The surface this antibody covers on its target, an HMA domain-containing protein, consists of one helix, the loops at its ends and the edge of a neighbouring strand. It offers both hydrophobic side chains and exposed backbone groups.

Target sequence: METLKFKTNIKCSGCIATVTPFLNDIPEIAKWEVDTDNPEKILTVEASDNLDAETVVNTLKKAGYVAKEA

Starting Fv: VH: EVHLVESGGGLVQPGRSLRLSCAASGFTFDDPFMHWVRQAPGKGLEWVSDIFDANGETGYADSVKGRFTVSRDNAKNSLYLQMNSLRGEDTAIYYCAKLELFGGGKYSLVLAVWGQGTTVTVSS VL: DIQMTQSPILLSASVGDRVTITCRASQSVYRYLNWYQQRTNGSPRLLIYAASKLQSGVPSRFSGSGSGTDFTLTINSLQPDDEADYYCQQWTSAFYATFGAGTRLEIK

Predicted starting complex, target first:
Amino acid sequence: METLKFKTNIKCSGCIATVTPFLNDIPEIAKWEVDTDNPEKILTVEASDNLDAETVVNTLKKAGYVAKEA
Amino acid sequence: EVHLVESGGGLVQPGRSLRLSCAASGFTFDDPFMHWVRQAPGKGLEWVSDIFDANGETGYADSVKGRFTVSRDNAKNSLYLQMNSLRGEDTAIYYCAKLELFGGGKYSLVLAVWGQGTTVTVSS
Amino acid sequence: DIQMTQSPILLSASVGDRVTITCRASQSVYRYLNWYQQRTNGSPRLLIYAASKLQSGVPSRFSGSGSGTDFTLTINSLQPDDEADYYCQQWTSAFYATFGAGTRLEIK
């Protein structure tokens, strides 16, 4: 298990709903959450050790969102 | 607490237009994901359209794409469905529904609140 | 598109019976499956979310199970008010809520 963090543009509950099916479809992710009150909109991902951060970045890009590993 | 009320249904001839409204109360309209779902007589539920707060994105079922347009007016707490070029197969009860995020860590998307529906009949 | 197949299409049972309704997805939807009830002339009502979690206000005689592609809604000790249409629904892709065709439960 490892923790990955990303700066994102996921700013609201509607944005969270939009990315939910995309992130939930990643089997290596055990849980995730977004701190939308943080100016950086930090996504925190708890995942198995074999998940690449690039997988999360590309998945969010498919959903229309930008992420950069923090 | 959250209430949704649809209106604007009626009897129309094929090829004509209708505009449905969904009046919302009991939540801040600047955050909701709203959906239109329809049900043809004696048939099941069919997702029609949604509108998301993020980027103003809209989605449509293939059966209505190009003919229906969903929109919102936050000042009036209202969701709209403009239905053009109506066909017999569009005959249905139209519901608006509010999406909610249930759980945490890995959320579930649910249509937690539904209106009573408004009936559209497309017939000559 | 993910196809949702419900069975049976029509189910007839008596007050007090235990019944099951199944829903099969054409590909894995993990646990992201909801069940809705719709009584005659009523609006849909959420019963179960995340395959097995009861919505607030839903009687405990309703239960859900399954993951992946095969899901079951179970109603123990049927009551007259349980006569309704029941729909499963998946949501694993953004903007693609897909409903099953429905199961009508008649109580006699």
């Amino acid at each position: 298990m490892e923790t990955l963090k990303f700066k994102t543009n996921i700013k609201c509950s509607g944005c969270i709903a939009t990315v939910t099916p995309f992130l939930n479809d990643i089997p290596e992710i055990a849980k995730w959450e977004v701190d939308t009150d943080n100016p950086e909109k930090i996504l925190t991902v708890e995942a198995s050790d074999n998940l690449d951060a690039e997988t999360v970045v590309n998945t969010l890009k498919k959903a229309g969102y930008v992420a950069k590993e923090a | 607490e959250v209430h949704l009320v649809e209106s604007g249904g009626g009897l129309v001839q094929p090829g004509r237009s209708l505009r449905l409204s969904c009046a919302a109360s009991g939540f801040t309209f600047d955050d909701p994901f709203m959906h239109w779902v329809r049900q043809a007589p004696g048939k099941g539920l069919e997702w029609v359209s949604d509108i998301f707060d993020a980027n103003g994105e809209t989605g449509y079922a293939d059966s209505v794409k190009g003919r229906f347009t969903v929109s919102r007016d936050n000042a009036k707490n209202s969701l709209y469905l403009q239905m053009n070029s109506l066909r017999g197969e569009d005959t249905a009860i139209y519901y608006c529904a509010k999406l909610e995020l249930f759980g945490g860590g890995k959320y579930s998307l649910v249509l937690a609140v539904w209106g009573q529906g408004t009936t559209v009949t497309v017939s000559s | 598109d993910i196809q949702m197949t419900q069975s049976p299409i029509l189910l007839s049972a008596s007050v007090g019976d235990r019944v099951t309704i199944t829903c099969r997805a054409s590909q894995s939807v993990y646990r992201y499956l909801n069940w809705y009830q719709q009584r005659t002339n009523g609006s849909p009502r959420l019963l179960i979310y995340a395959a097995s979690k009861l919505q607030s206000g839903v009687p405990s005689r309703f239960s859900g199970s399954g993951s992946g592609t095969d899901f079951t809604l179970t109603i123990n000790s049927l009551q007259p008010d349980d006569e309704a249409d029941y729909y499963c629904q998946q949501w694993t892709s953004a903007f693609y809520a897909t409903f099953g065709a429905g199961t009508r439960l008649e109580i006699k």

Binder residues carry H: or L: for heavy or light chain, target residues have no prefix, and numbering runs sequentially along each chain. All structures and binding outcomes here come from a structure prediction model, with nothing measured in an assay. Each design is built on, and compared with, the best so far, which I call the template.

The first design combines H:G105Y and H:L109P in CDR-H3. H:Gly105 makes a backbone-to-backbone hydrogen bond with Trp32, while H:Leu109 lies against Ala17, Thr20 and Pro21 of the helix. The result is a large predicted loss. The model cannot place the antibody reliably, so there are no new contacts to read. Proline restricts the backbone and may distort the loop.

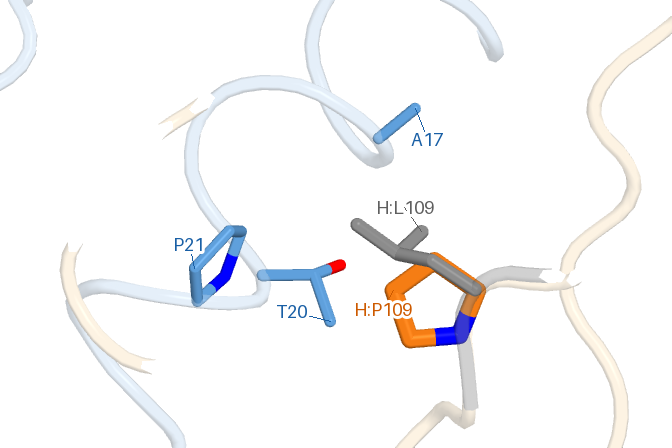
H:L109P beside Ala17, Thr20 and Pro21, with the old side chain gray, the new one orange and target residues blue. The close-ups each come from a single predicted structure, whose polar contacts are dashed; some don't hold up in repeat predictions, and the text doesn't count them.

H:L101F and H:Y107M change two residues that touch Ile16. H:Leu101 also meets Ala17, while H:Tyr107 rests against Trp32 and hydrogen bonds to Asn24 through its own backbone. Predicted affinity falls sharply, and the docking becomes uncertain. Crowding at H:101 or removal of the ring at H:107 could each be responsible.

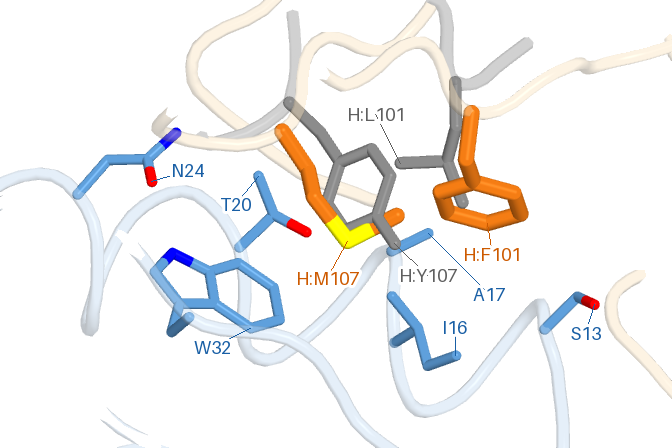
H:Y107M and H:L101F near Ile16, Ala17, Asn24 and Trp32.

H:G105Y, at the Trp32 backbone contact, now comes with H:D53L, at a CDR-H2 position without lasting target contact. Predicted affinity is about unchanged, and the template stays. H:Tyr105 keeps the backbone bond and adds contact with Lys31 and Glu33, while H:Leu53 stays off the target. Since tyrosine can fit here, proline becomes the likelier culprit in the first design.

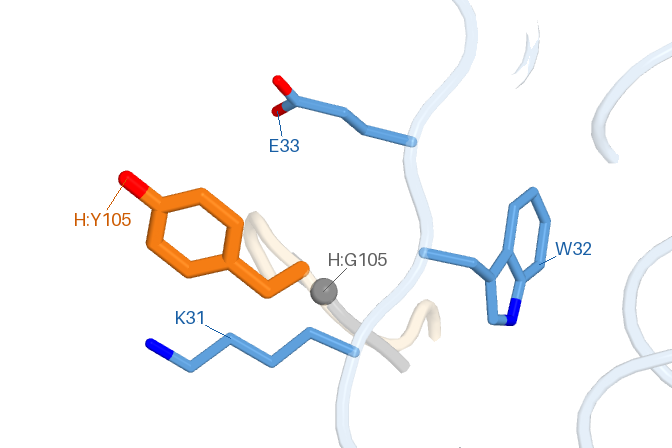
H:G105Y alongside Lys31, Trp32 and Glu33.

Next come H:L99R and H:L109V. H:Leu99 only grazes Ala17, whereas H:Leu109 covers Ala17, Thr20 and Pro21. The pair is expected to reduce affinity greatly. No dependable complex emerges, but a charge near this largely nonpolar patch could be costly, as could valine's shorter reach.

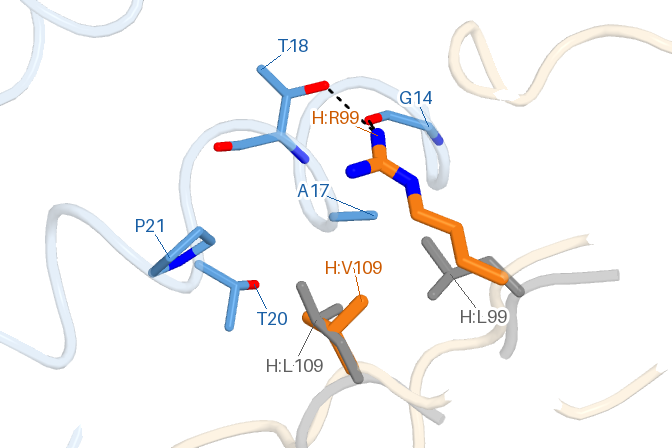
H:L99R and H:L109V facing Ala17, Thr18, Thr20 and Pro21.

H:G105Q adds a side chain to the glycine bonded to Trp32, and L:S93Y enlarges a CDR-L3 serine that brushes Pro21. This gives a large predicted loss, with no trustworthy binding geometry. H:105 has already accepted tyrosine, so size alone there seems an unlikely cause, and the two swaps cannot be separated.

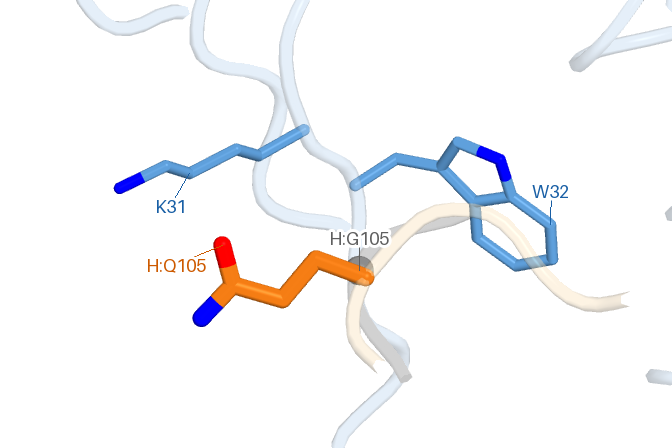
H:G105Q next to Lys31 and Trp32.

In H:G103L with L:Y30S, the CDR-H3 glycine has no regular target contact, while the CDR-L1 tyrosine touches and hydrogen bonds to Asp25. Predicted affinity rises substantially, and this becomes the template. H:Leu103 reaches Glu33, H:Tyr107 also meets Glu33, and H:Lys106 gains Trp32. L:Ser30 lets go of Asp25, and hydrogen bonds to Ser13 and Ile26 disappear. Better coverage of the strand plausibly outweighs those losses, though either swap may contribute.

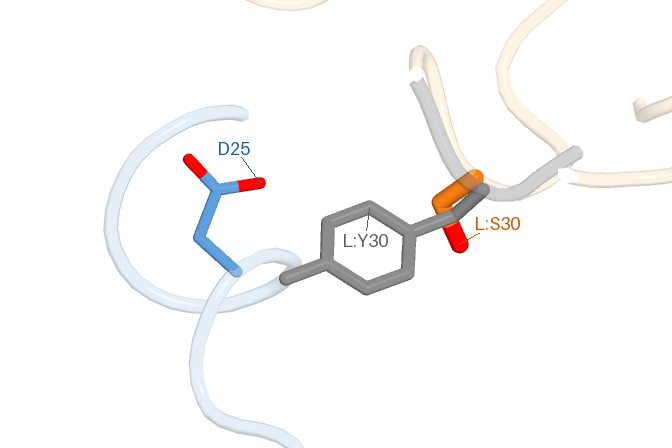
L:Y30S near Asp25.

On that template, H:D31G removes a CDR-H1 side chain that skims Cys12, Ser13 and Gly14. L:Y32V replaces a tyrosine that leans on Asn24 and hydrogen bonds to its backbone. A large predicted loss follows. H:Gly31 still skims Ser13 and Gly14, but L:Val32 no longer reaches the target, and H:Leu103 leaves Glu33. Losing the hold on Asn24 looks like the more serious change.

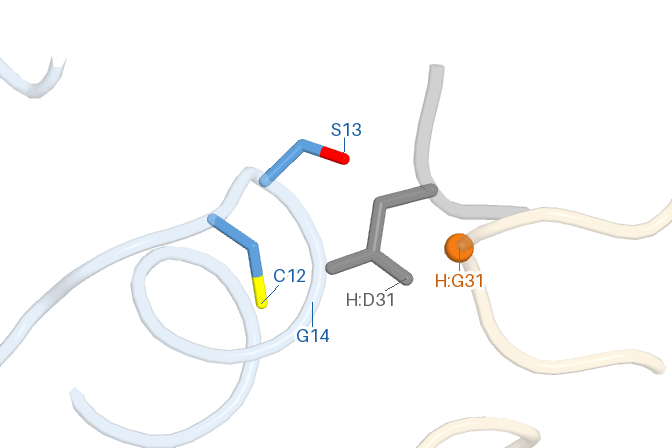
H:D31G by Cys12, Ser13 and Gly14.

H:P32Y replaces a CDR-H1 proline that makes no consistent contact, and H:L101V shortens the leucine touching Ser13, Ile16 and Ala17. Together they are expected to enhance affinity strongly, and both are carried forward. H:Tyr32 takes over Ser13, H:Val101 keeps Ile16 and Ala17, and H:Asn55 gains a hydrogen bond to Thr18, although H:Leu109 loses Pro21. The smaller valine may leave room for the tyrosine at the start of the helix.

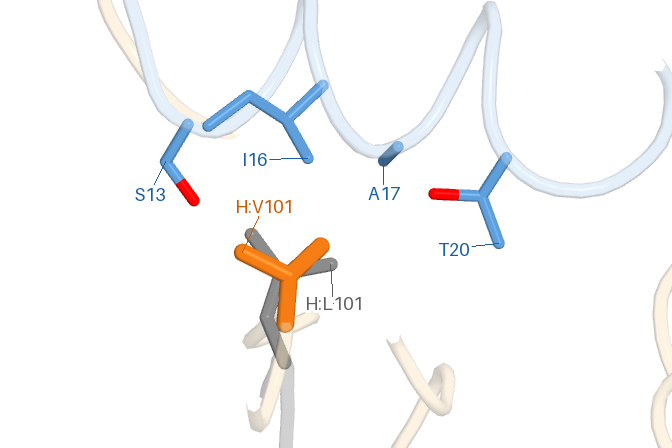
H:L101V among Ser13, Ile16, Ala17 and Thr20.

H:A112G trims a CDR-H3 residue that is not engaged with the target, and L:S93T adds a methyl group at the fringe of Pro21. Predicted affinity holds level, so neither is kept. Both positions remain peripheral. Elsewhere H:Leu99 gains Ala17 and the Thr18 hydrogen bond goes, possibly an even trade.

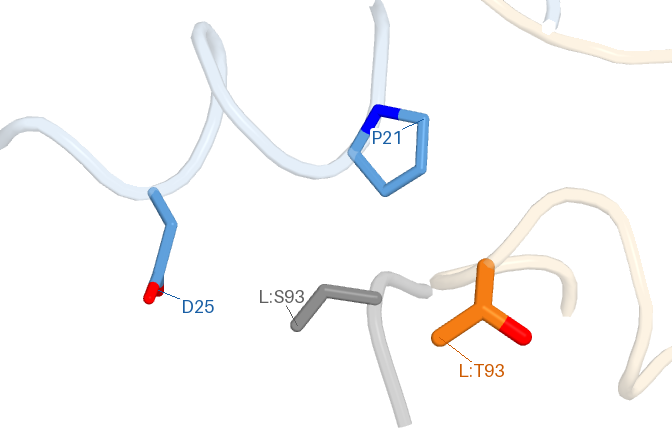
L:S93T near Pro21 and Asp25.

L:S30R and L:A97I alter two light-chain residues that do not reliably touch the target. There is no clear predicted change, and the template stands. L:Arg30 forms a salt bridge with Asp25, L:Ile97 stays clear, and Thr20 gains contacts while the Thr18 bond is lost. An exposed ion pair competes with water, which may explain why it brings no evident benefit.

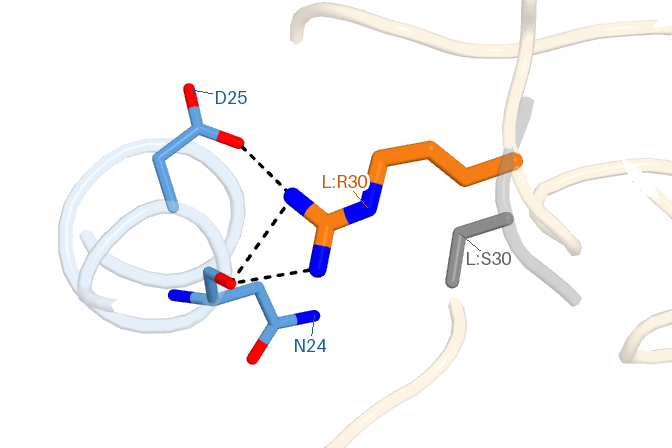
L:S30R with Asn24 and Asp25.

H:F33L and H:Y107K remove two aromatic rings. H:Phe33 covers Gly14 and Ala17. H:Tyr107 by now contacts Ile16, Trp32 and Glu33 and hydrogen bonds to Asn24 and the Val34 backbone. Predicted affinity falls steeply, and the model finds no convincing arrangement. A flexible, charged lysine is probably a poor substitute for a ring between hydrophobic residues, and leucine may cover the helix less well.

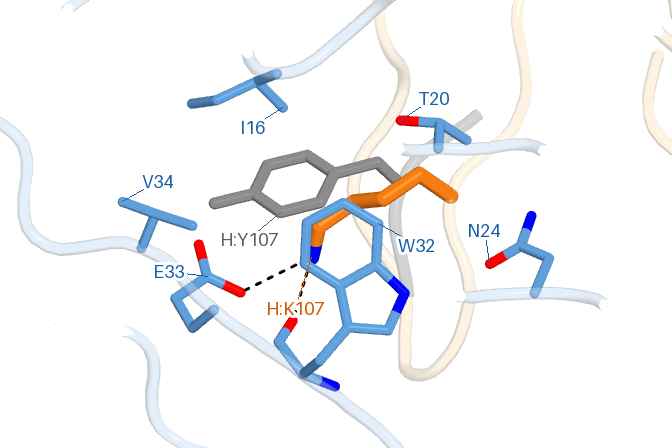
H:Y107K amid Ile16, Asn24, Trp32, Glu33 and Val34.

H:D31H is paired with L:S93T. The aspartate touches Cys12 and bonds backbone to backbone with Gly14, while the serine just reaches Pro21. The predicted effect is neutral, and neither swap is adopted. Histidine and threonine reproduce those contacts, though the Thr18 bond drops out. A main-chain bond would explain why side-chain identity matters little at H:31.

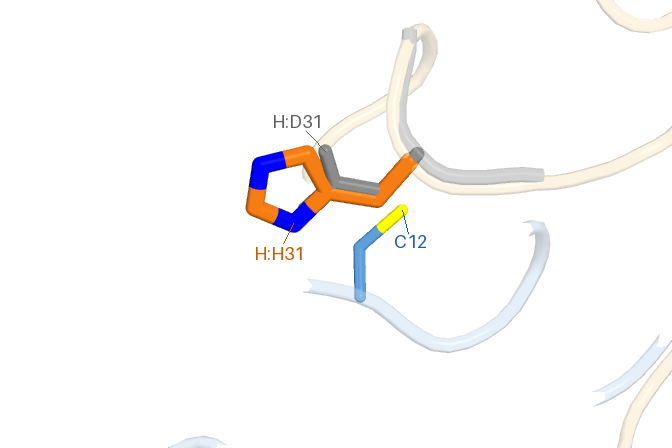
H:D31H beside Cys12.

H:Y107F deletes the hydroxyl from the tyrosine spanning Ile16 and the strand, and H:L109I reshapes the leucine on Ala17 and Thr20. These conservative swaps produce a large predicted loss. H:Phe107 keeps the ring contacts and the Asn24 bond but loses the bond to Val34. H:Ile109 trades Ala17 for Pro21, and H:Leu103 leaves Glu33. The hydroxyl may pin the loop to the strand, although the altered branching at H:109 could matter too.

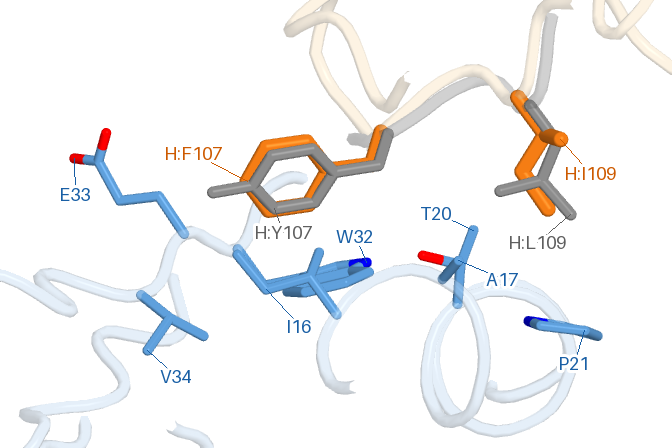
H:Y107F and H:L109I with Ile16, Ala17, Thr20, Pro21, Trp32 and Val34.

H:F33W enlarges the ring over Gly14 and Ala17, while H:Y107T shrinks the residue linking Ile16 to the strand. This is expected to reduce affinity markedly. H:Trp33 hydrogen bonds to Thr18 and the Gly14 backbone but gives up Ala17. H:Thr107 touches Thr20 and Trp32 and keeps the Asn24 bond, yet loses Ile16, Glu33 and Val34. New hydrogen bonds apparently cannot repay the lost packing.

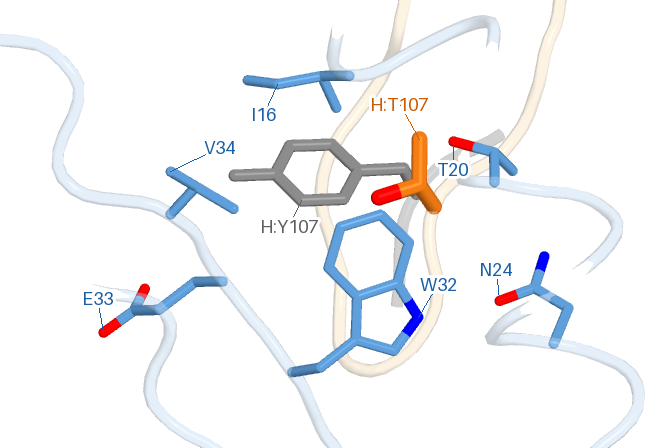
H:Y107T near Ile16, Thr20, Asn24, Trp32, Glu33 and Val34.

H:F33L with H:Y107M puts non-aromatic, hydrophobic residues at the same two sites, over Gly14 and Ala17 and between Ile16 and Trp32. Predicted affinity falls a long way, with no well-defined complex. Methionine offers neither a flat ring nor a hydroxyl, so hydrophobicity alone may be insufficient, though H:F33L could share the blame.

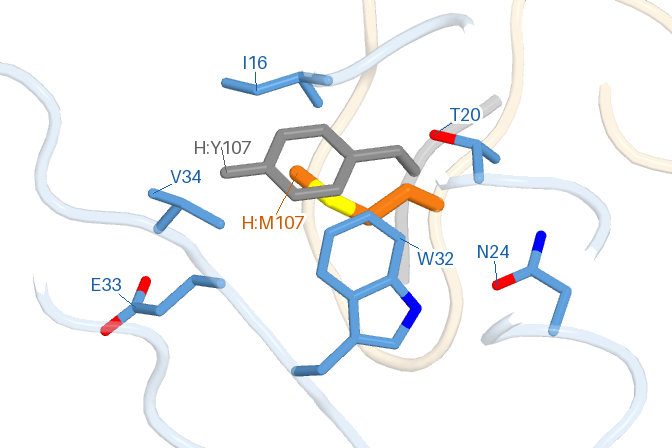
H:Y107M with Ile16, Thr20, Asn24, Trp32, Glu33 and Val34.

H:K106L replaces a lysine that runs along Asn24, Ile29, Ala30 and Trp32 and hydrogen bonds to the Ile29 backbone. L:S93D accompanies it at the edge of Pro21. The outcome is a predicted loss, plain but more moderate. H:Leu106 retains only Asn24, while L:Asp93 still just brushes Pro21. Leucine lacks lysine's length and amino group, which is the likeliest explanation.

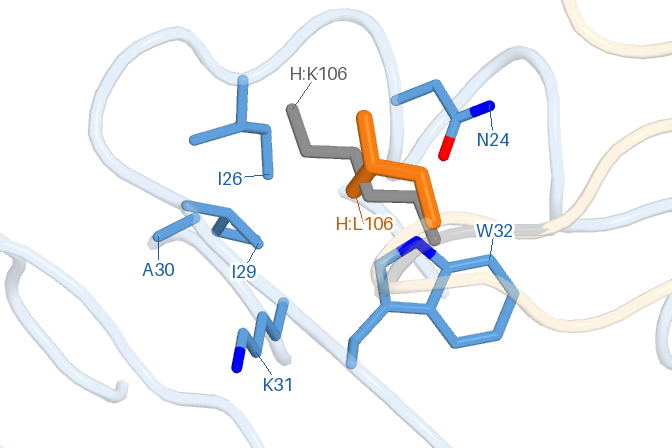
H:K106L near Asn24, Ile26, Ile29, Ala30 and Trp32.

H:D31G, at the contact with Cys12 and Gly14, is now combined with L:S93K beside Pro21. Predicted affinity stays about the same, and the template is retained. Glycine loses Cys12 but preserves the Gly14 backbone bond, and the lysine remains marginal. This points to L:Y32V as the cause of the earlier loss involving H:D31G, although the template has since changed.

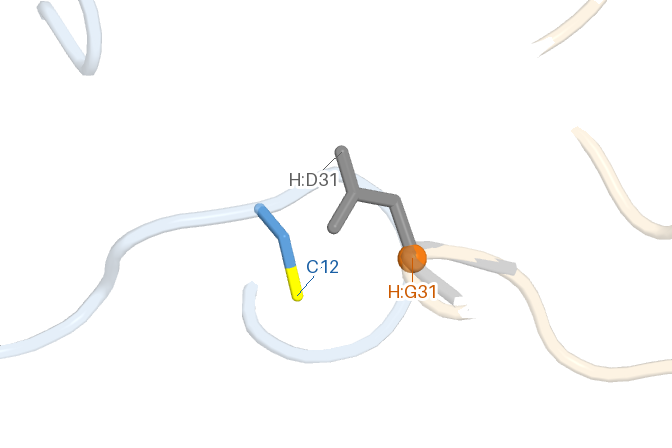
H:D31G next to Cys12.

H:Y32D and L:Y32L replace the tyrosines resting on Ser13 and Asn24, respectively. Predicted affinity clearly falls. H:Asp32 hydrogen bonds to Ser13, L:Leu32 only glances off Asn24, and the Thr18 bond is lost. The broad rings probably cover the two ends of the helix better than these smaller side chains do.

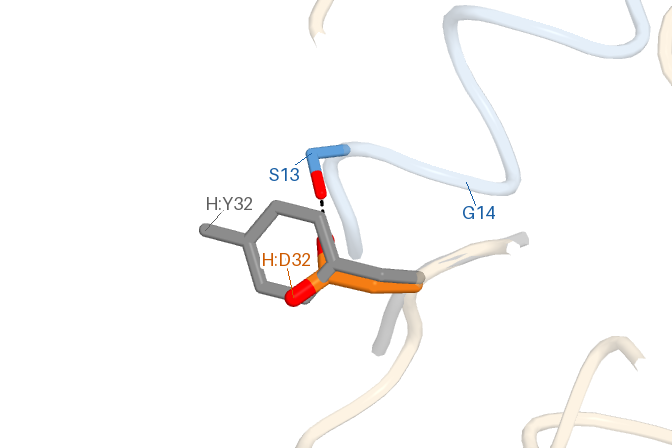
H:Y32D by Ser13 and Gly14.

The best design overall carries H:P32Y, H:L101V, H:G103L and L:Y30S. It shows a large predicted gain over the start, and its interface is modelled with confidence.

Final sequence: VH: EVHLVESGGGLVQPGRSLRLSCAASGFTFDDYFMHWVRQAPGKGLEWVSDIFDANGETGYADSVKGRFTVSRDNAKNSLYLQMNSLRGEDTAIYYCAKLEVFLGGKYSLVLAVWGQGTTVTVSS VL: DIQMTQSPILLSASVGDRVTITCRASQSVSRYLNWYQQRTNGSPRLLIYAASKLQSGVPSRFSGSGSGTDFTLTINSLQPDDEADYYCQQWTSAFYATFGAGTRLEIK

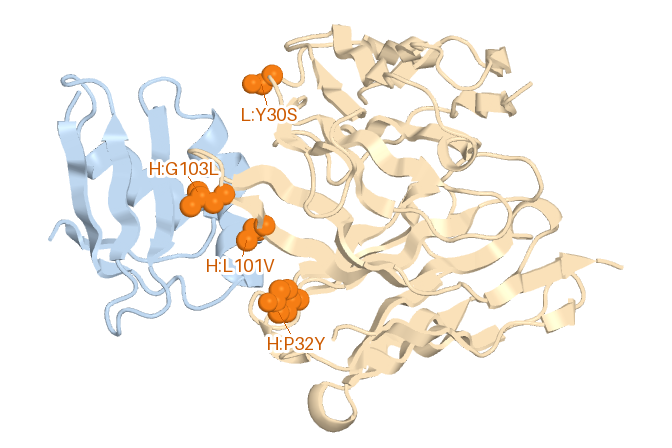
The whole final complex, with the target pale blue, the binder pale orange and side chains that differ from the start as orange spheres.

Bearing in mind that every swap was tested with a partner, the predictions favor a CDR-H3 that grips helix and strand together. They favor tyrosine at H:107, with its ring against Ile16 and Trp32 and its hydroxyl available to Val34, and a long hydrogen-bond donor such as lysine at H:106 for the Ile29 backbone. The H:105 backbone should stay paired with Trp32, with leucine at H:103 reaching Glu33.

Along the helix, the predicted preference is for compact valine at H:101, leucine at H:109 and phenylalanine at H:33, all converging on Ala17. Tyrosines at H:32 and L:32 cover Ser13 and Asn24. H:31 tolerates varied side chains with its Gly14 backbone bond intact, L:93 accepts threonine or lysine, and a salt bridge to Asp25 brings no clear predicted benefit.

The predictions argue against replacing H:Tyr107 or H:Leu109 even conservatively, shortening H:Lys106, putting charge or extra bulk against Ala17, and trading aromatic packing for an isolated hydrogen bond.